# Antibody mutations against a cyanobacterial DUF4327 protein

Target, a DUF4327 domain-containing protein from Cyanobacterium: MPNKQVIHPMVKLQQKVVSLVNSEIIKPNDSIGKIALLFGDQWSFFKSELVAYGFSMQDPVSDILVVETWDD

Starting Fv, with heavy (HC) and light (LC) chains each numbered sequentially: VH: EVQLQESGPSLVKPSQTLSLTCSVTGDSISVNYVSWIRKFPGNKLEYMGYIKRSRRKFYHPSLKSRISITRDTSKNQYYLQLNSVTTEDTATYYCASKHGDVWGAGTTVTVSS VL: DIVLTQSPATLSVTPGDSVSLSCRASQSTLGLHHWYQQKSHESPRLLIKYIDDRASGIPSRFSGSGSGTDFTLSINSVETEDFGMYFCQQNFLGSLTFGGGTKLEIK

Here is the predicted structure of the unmutated complex.
Amino acid sequence: MPNKQVIHPMVKLQQKVVSLVNSEIIKPNDSIGKIALLFGDQWSFFKSELVAYGFSMQDPVSDILVVETWDD
Amino acid sequence: EVQLQESGPSLVKPSQTLSLTCSVTGDSISVNYVSWIRKFPGNKLEYMGYIKRSRRKFYHPSLKSRISITRDTSKNQYYLQLNSVTTEDTATYYCASKHGDVWGAGTTVTVSS
Amino acid sequence: DIVLTQSPATLSVTPGDSVSLSCRASQSTLGLHHWYQQKSHESPRLLIKYIDDRASGIPSRFSGSGSGTDFTLSINSVETEDFGMYFCQQNFLGSLTFGGGTKLEIK
């Protein structure tokens, strides 16, 4: 069972969020919790990672978009 | 109610490190971010960076080699260090909350020989 | 970096006039575009966030608009308390930059 990522998982999350905002599927001011439905089975993992990075589900999606680098 | 107050030296010599403190009083737990912004002579603003309560940091790329933003949660204080200052670092320095709802009064720092 | 260019540098108006302040970005900000006001001897104050969302406590005479790279702050019927500096700001992908500012002054 693979348990290590070659690509930083938060870079993948951020890229998907950029795409969703570009496509106007979500707005930058939407809460992070609102994007849960768009990630399906992966959401529990990404939610756990976001919480570990200090994000709240009530924070705006734009807080993800501001991050230049994702440190361990 | 939350209040922010900057403190530190008003005069720093070139090549030294500028160190400023942002003290948070009142409902300090509601403050999730502290940002540092500076205003140059001529009314130009520069966003320097931020730190979250969770210790997540961001630095403006132009300052990344010289800047450090840290915090001490036990003291409700946030710190800015800017290394190797020049006269071009003369500015009024502000700390502010995440949404810009609360700003400190600002502290003017002159970098001069 | 995303460069924000504000125009005009100075607007001289009489209270009661309606004005528009322009901010242009060198590339898309994905709607992470905001407006601040700074009156003389005061700290900056957030007016508009995410292009058009008024911050708490901001009077309805302030409105924001725009898309892509072209943004506008409108003030309907300028009041004497509105004179001061206005800055646009964007924070997409770590490119946190302010515009050069527009000074709103009494004619």

All structures and binding effects described here are computed predictions, not measurements.

## HC R56L and LC L96F

What do two hydrophobic replacements do? Predicted affinity increases, and this variant becomes the reference, the design that later mutations build on. The starting Fv has no reliable pose. Now L56 in CDR-H2 lies against target Y53, F55, V67 and W70, while F96 in CDR-L3 meets target V66. Both plausibly help by burying nonpolar surface.

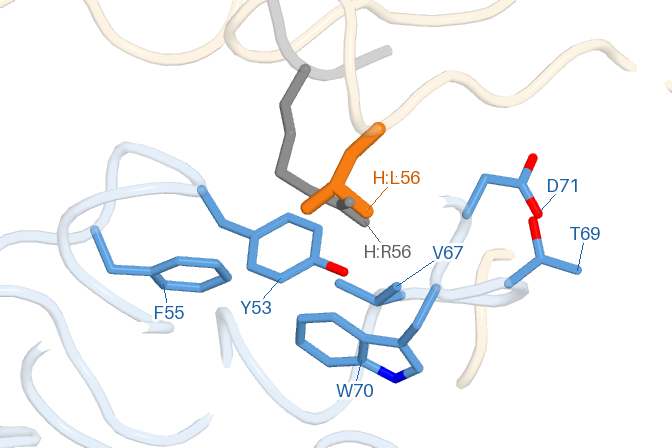
HC R56L beside target Y53, F55, V67 and W70, with the old side chain gray, the new orange and the target blue. Throughout, dashed lines are the polar contacts of just the one model drawn; the text follows the consensus of the predictions, so the two can differ.

## LC L30S and LC L32F

Can CDR-L1 trade its leucines for serine and phenylalanine? The variant is a far poorer predicted binder, with no dependable pose, and is dropped. In the reference, LC L30 covers target V18, V21 and L65, and LC L32 covers target P28, S62 and L65. Lost hydrophobic contact, crowding or both could be responsible.

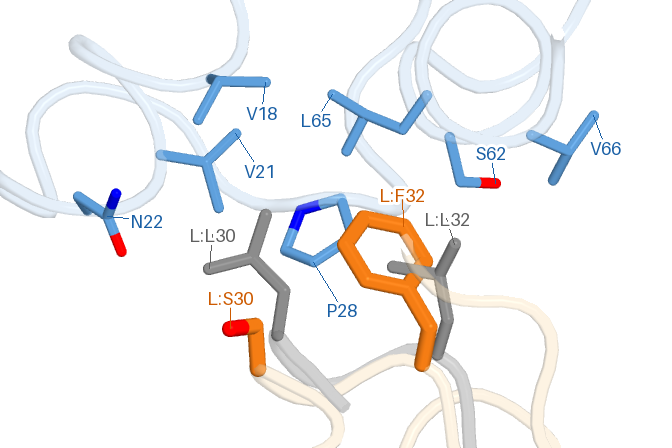
LC L30S and L32F overlaid on the reference pose, near target V18, V21, P28 and L65.

## LC N91Y and LC F92M

How does CDR-L3 respond to moving its aromatic ring? The pair is predicted to be neutral and is not kept. LC Y91 contacts target V66 as asparagine does, while LC M92 largely gives up phenylalanine's contact with target L65. HC Y33 gains packing and a hydrogen bond with target D63, perhaps compensating.

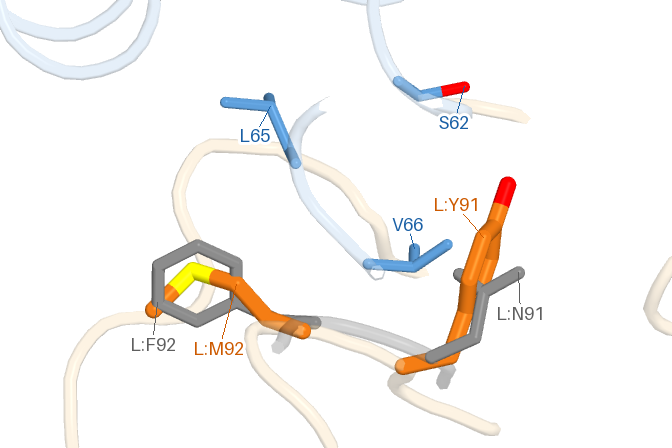
LC N91Y and F92M near target L65 and V66.

## HC R53L and LC Y50F

Does making both CDR2 loops less polar matter? Predicted affinity barely moves, so the reference stands. HC L53 keeps arginine's contact with target G54 but loses target Y53. Lacking a hydroxyl, LC F50 forfeits the hydrogen bond to target S62, but retains its packing and adds target P60.

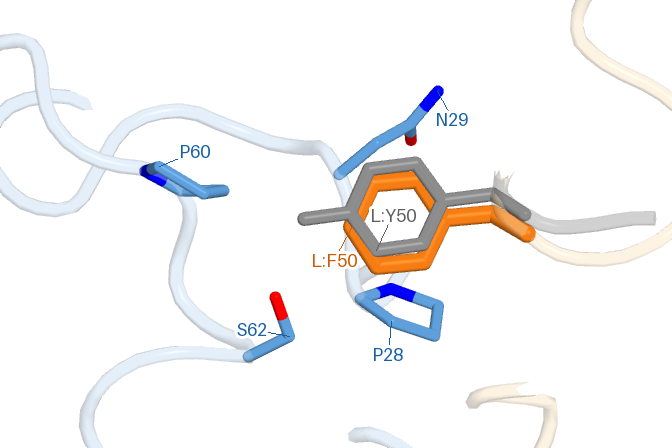
LC Y50F with target P28, N29, P60 and S62.

## HC N32Q and LC D53S

What about a longer amide and one less charge? The calculation has no preference, and neither mutation is retained. In CDR-H1, residue 32 switches its hydrogen bond from the target G54 backbone to target D59. LC 53 only grazes target N29 either way.

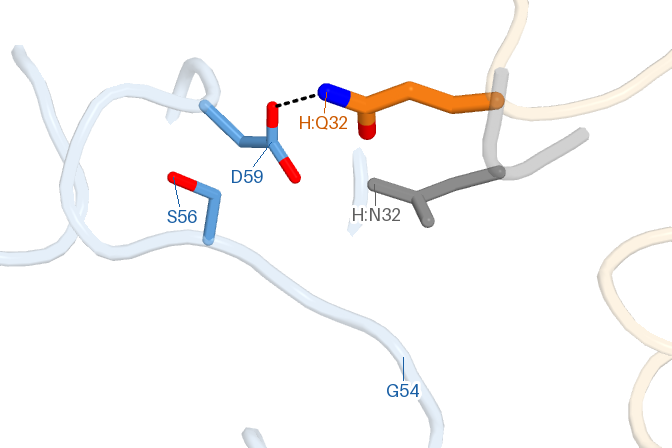
HC N32Q near target G54 and D59.

## HC Y50R and LC L93F

How do an added charge and a larger hydrophobe fare? The calculation disfavors them, and both are discarded. HC Y50 skims target V66 and V67, whereas arginine hydrogen-bonds to the V66 backbone. LC F93 preserves the backbone bond to target L65 and adds target Q14. These gains leave the decline unexplained, though charge beside valines may be costly.

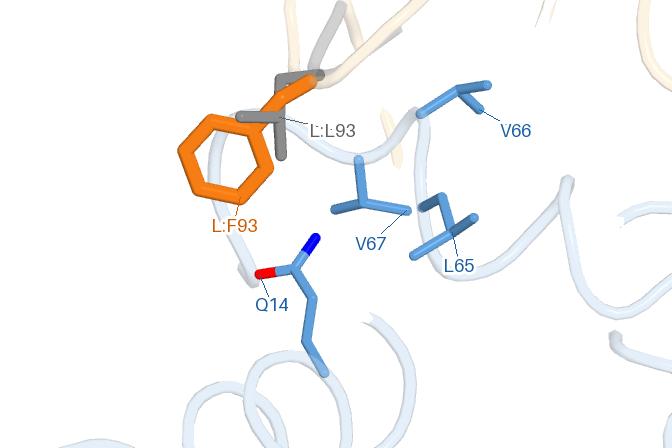
LC L93F near target Q14 and L65.

## HC H99Y and LC L32I

What follows from tyrosine in CDR-H3 and isoleucine in CDR-L1? The variant is a better predicted binder and becomes the reference. LC I32 keeps leucine's partners, target P28, S62 and L65. HC Y99 loses histidine's packing on target P60 and hydrogen bond to target D63, and HC N32 releases target G54. The contacts do not explain the gain.

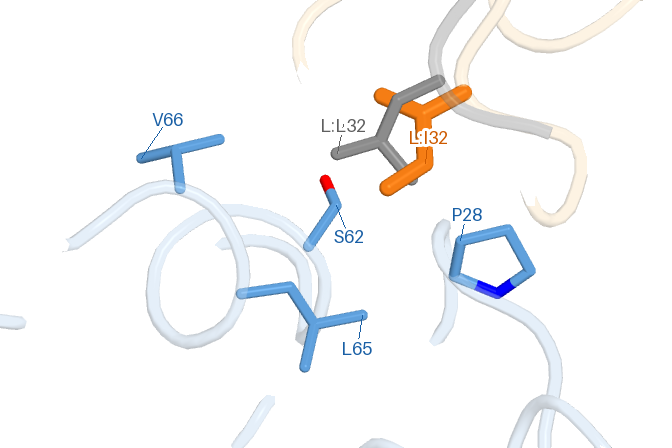
LC L32I among target P28, S62 and L65.

## HC K52Y and LC F96V

Can CDR-H2 gain a ring while CDR-L3 loses one? Predicted affinity decreases, leaving the reference in place. HC Y52 contacts target F55 as lysine does and adds a hydrogen bond to target D63. LC V96 no longer reaches target V66, a plausible cause, although losing lysine's charge may also matter.

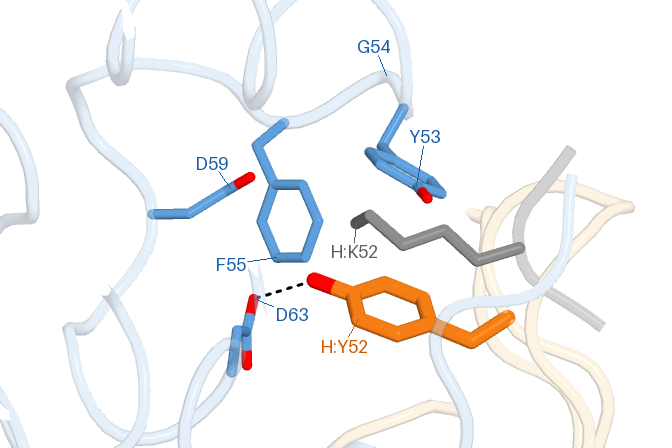
HC K52Y near target F55, D59 and D63.

## HC K52R and HC K98G

What happens when two lysines are replaced? The model finds binding about equally likely, and the reference stays. HC R52 keeps the target F55 contact and adds salt bridges to target D59 and D63. In CDR-H3, G98 sheds lysine's faint contacts with target D59, P60 and D63.

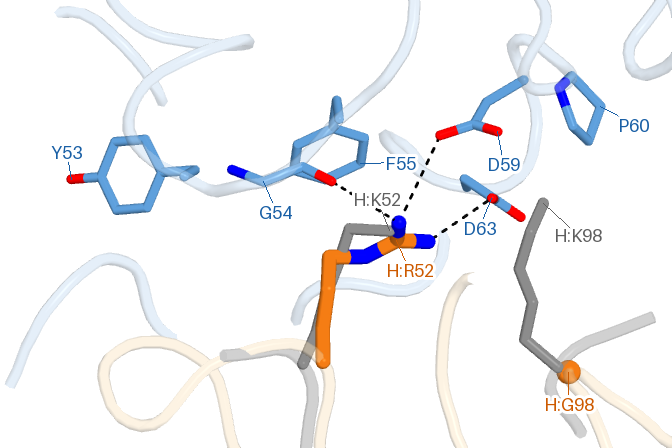
HC K52R and K98G near target F55, D59 and D63.

## HC L56Y and HC Y99Q

How do tyrosine and glutamine fare here? They are predicted to be deleterious and are set aside. Of leucine's four target partners, HC Y56 retains only V67, and HC F58 loses target E68. HC Q99, replacing a residue without steady contacts, merely brushes target P60. Tyrosine probably fits the hydrophobic patch less well than leucine.

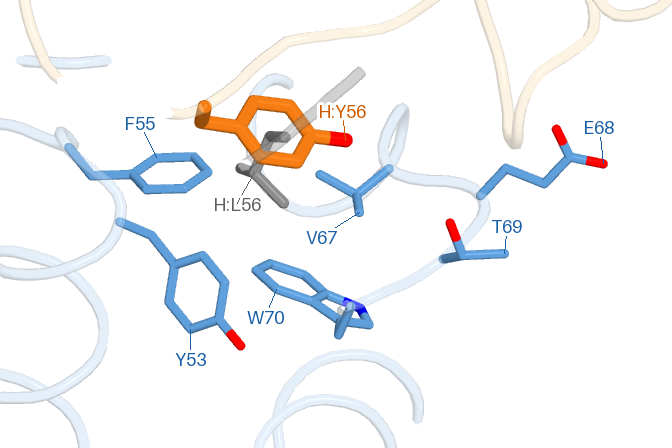
HC L56Y beside target Y53, F55, V67 and W70.

## HC Y99L and LC G94R

What do leucine and arginine bring to the CDR3 loops? The variant is less likely to bind, by the model, and is dropped. Neither residue at HC 99 makes steady contact. LC R94 reaches target V66, V67 and E68 but loses glycine's backbone bond to V66. CDR-H2 also loses contacts with target G54, E68 and W70, suggesting that the added bulk shifts the fit.

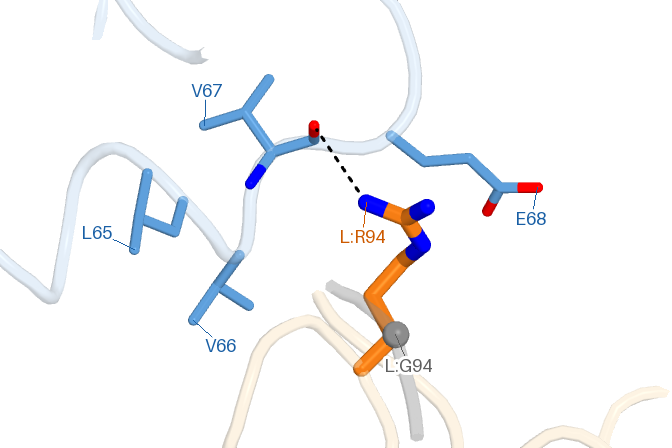
LC G94R along target V66, V67 and E68.

## HC K52R and HC R55H

Does arginine at HC 52 behave differently alongside histidine? Predicted affinity is essentially unchanged, so neither is adopted. HC R52 again bridges to target D59 and D63, and HC H55 rests against target Y53 as arginine does. In both pairings, the extra salt bridges bring no net predicted benefit.

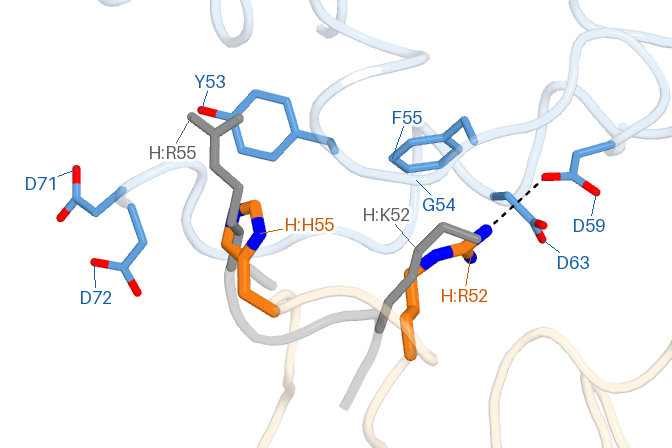
HC K52R and R55H near target Y53, D59 and D63.

## HC N32F and HC Y50R

How does arginine at HC 50 fare with phenylalanine in CDR-H1? This is a poorer predicted binder, and the reference holds. HC F32 cannot make asparagine's hydrogen bond to target D59, and HC R50 only skims target D63 and V66. Both variants containing HC Y50R are disfavored, though neither isolates it.

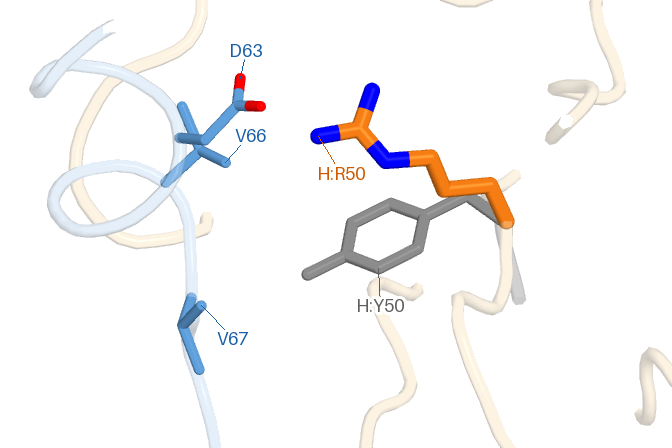
HC Y50R near target D63, V66 and V67.

## HC Y33V and HC R53S

What if two large side chains shrink? The calculation favors this variant, which becomes the reference. HC V33 gives up a marginal contact with target D63. HC S53 exchanges arginine's packing against target G54 for a hydrogen bond to the target Y53 backbone. Less bulk may let these loops settle closer.

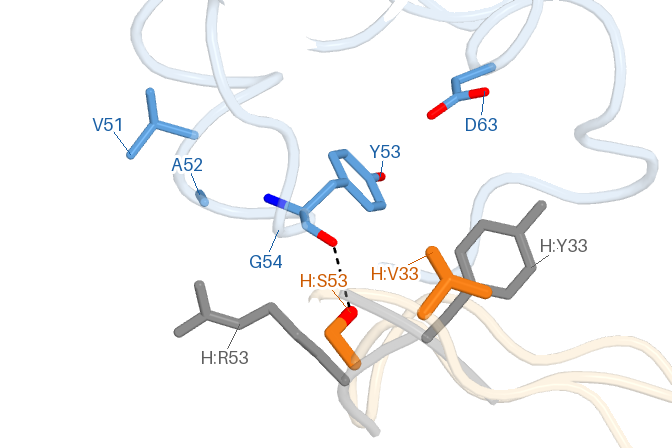
HC Y33V and R53S near target Y53, G54 and D63.

## LC L30I and LC N91M

How do isoleucine and methionine suit the light chain? They are predicted to be beneficial and are carried forward. LC 30 shifts from target V18 and N22 to V21 and L65. LC M91 packs against target V66, which asparagine now only grazes, and LC F92 gains target V18. Fuller coverage of this nonpolar surface is a likely explanation.

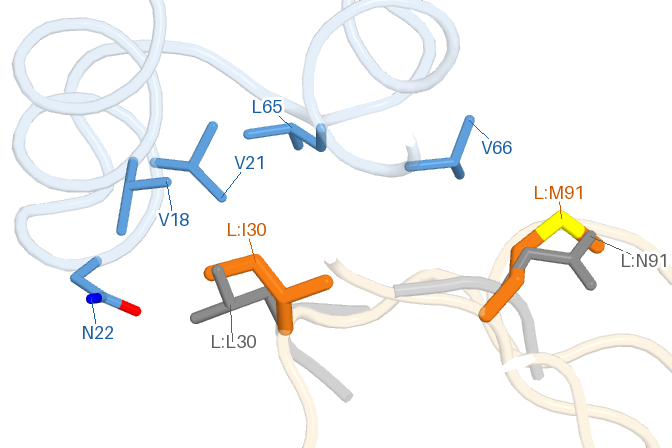
LC L30I and N91M with target V18, V21, L65 and V66.

## HC K98N and LC D52S

Does removing two opposite charges matter? The pair is predicted to be neutral, and the reference is unchanged. Neither position contacts the target steadily before or after, consistent with the lack of effect.

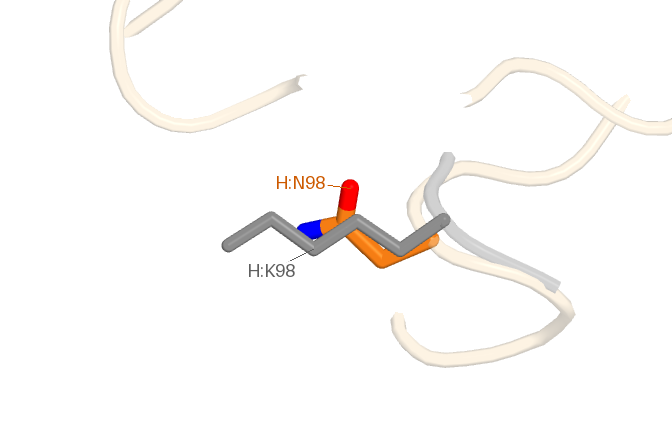
HC K98N, with no target residue close enough to draw.

## HC F58Y and LC D53E

What do an extra hydroxyl and a longer acid do? Predicted affinity decreases, and both are discarded. LC E53 keeps the hydrogen bond to target N29, but HC Y58 loosens phenylalanine's packing against target E68. Other contacts rearrange: HC N32 loses target D59, and HC K98 replaces HC K52 in bridging to target D63. The cause cannot be assigned to either mutation.

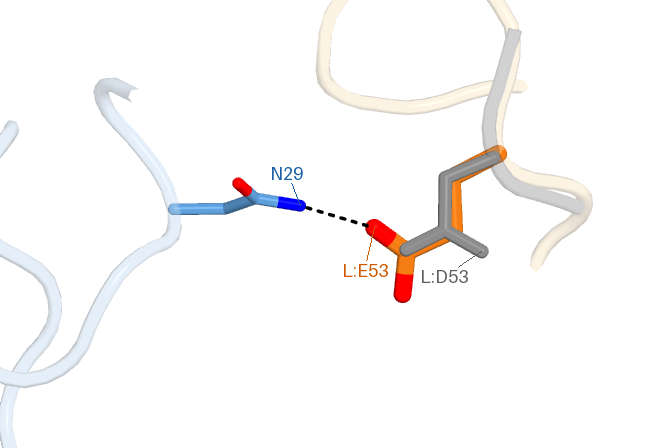
LC D53E beside target N29.

## The final design

The best design combines HC Y33V, R53S, R56L and H99Y with LC L30I, L32I, N91M and L96F. It is a far better predicted binder than the start, with a confidently modelled interface.

Final sequence: VH: EVQLQESGPSLVKPSQTLSLTCSVTGDSISVNVVSWIRKFPGNKLEYMGYIKSSRLKFYHPSLKSRISITRDTSKNQYYLQLNSVTTEDTATYYCASKYGDVWGAGTTVTVSS VL: DIVLTQSPATLSVTPGDSVSLSCRASQSTIGIHHWYQQKSHESPRLLIKYIDDRASGIPSRFSGSGSGTDFTLSINSVETEDFGMYFCQQMFLGSFTFGGGTKLEIK

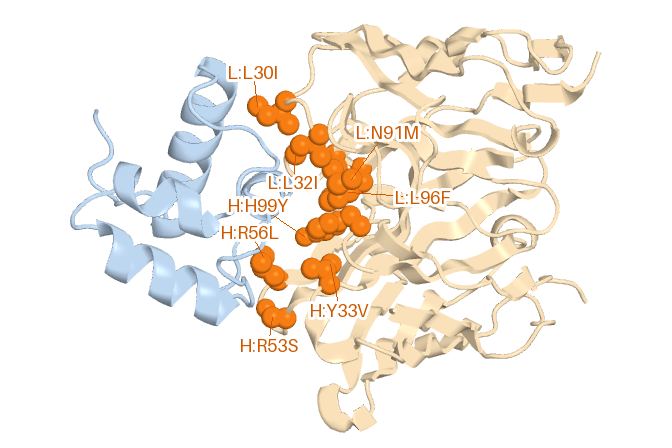
The final complex, target pale blue and binder pale orange, with mutated side chains as orange spheres.

## What this target wants

The predictions favor covering two hydrophobic patches, although paired mutations leave individual contributions uncertain. Target Y53, F55, V67 and W70 suit leucine at HC 56. Target V18, V21, L65 and V66 suit isoleucines at LC 30 and 32 alongside LC M91, F92 and F96. LC L93 and G94 add backbone hydrogen bonds to target L65 and V66.

Polar partners complete the modelled interface. HC N32 bonds to target D59, a basic residue at HC 52 bridges target D59 and D63, and small HC S53 bonds to the target Y53 backbone. LC Y50 and D53 meet target S62 and N29, respectively. HC F58 and K64 engage target E68, while HC Y99 rests on target D63 and V66.

The calculations disfavor variants that combine LC L30S with L32F, shrink LC F96, place tyrosine at HC 56 or 58, or put arginine at HC 50 or LC 94. Extra hydrogen bonds and salt bridges do not reliably raise predicted affinity.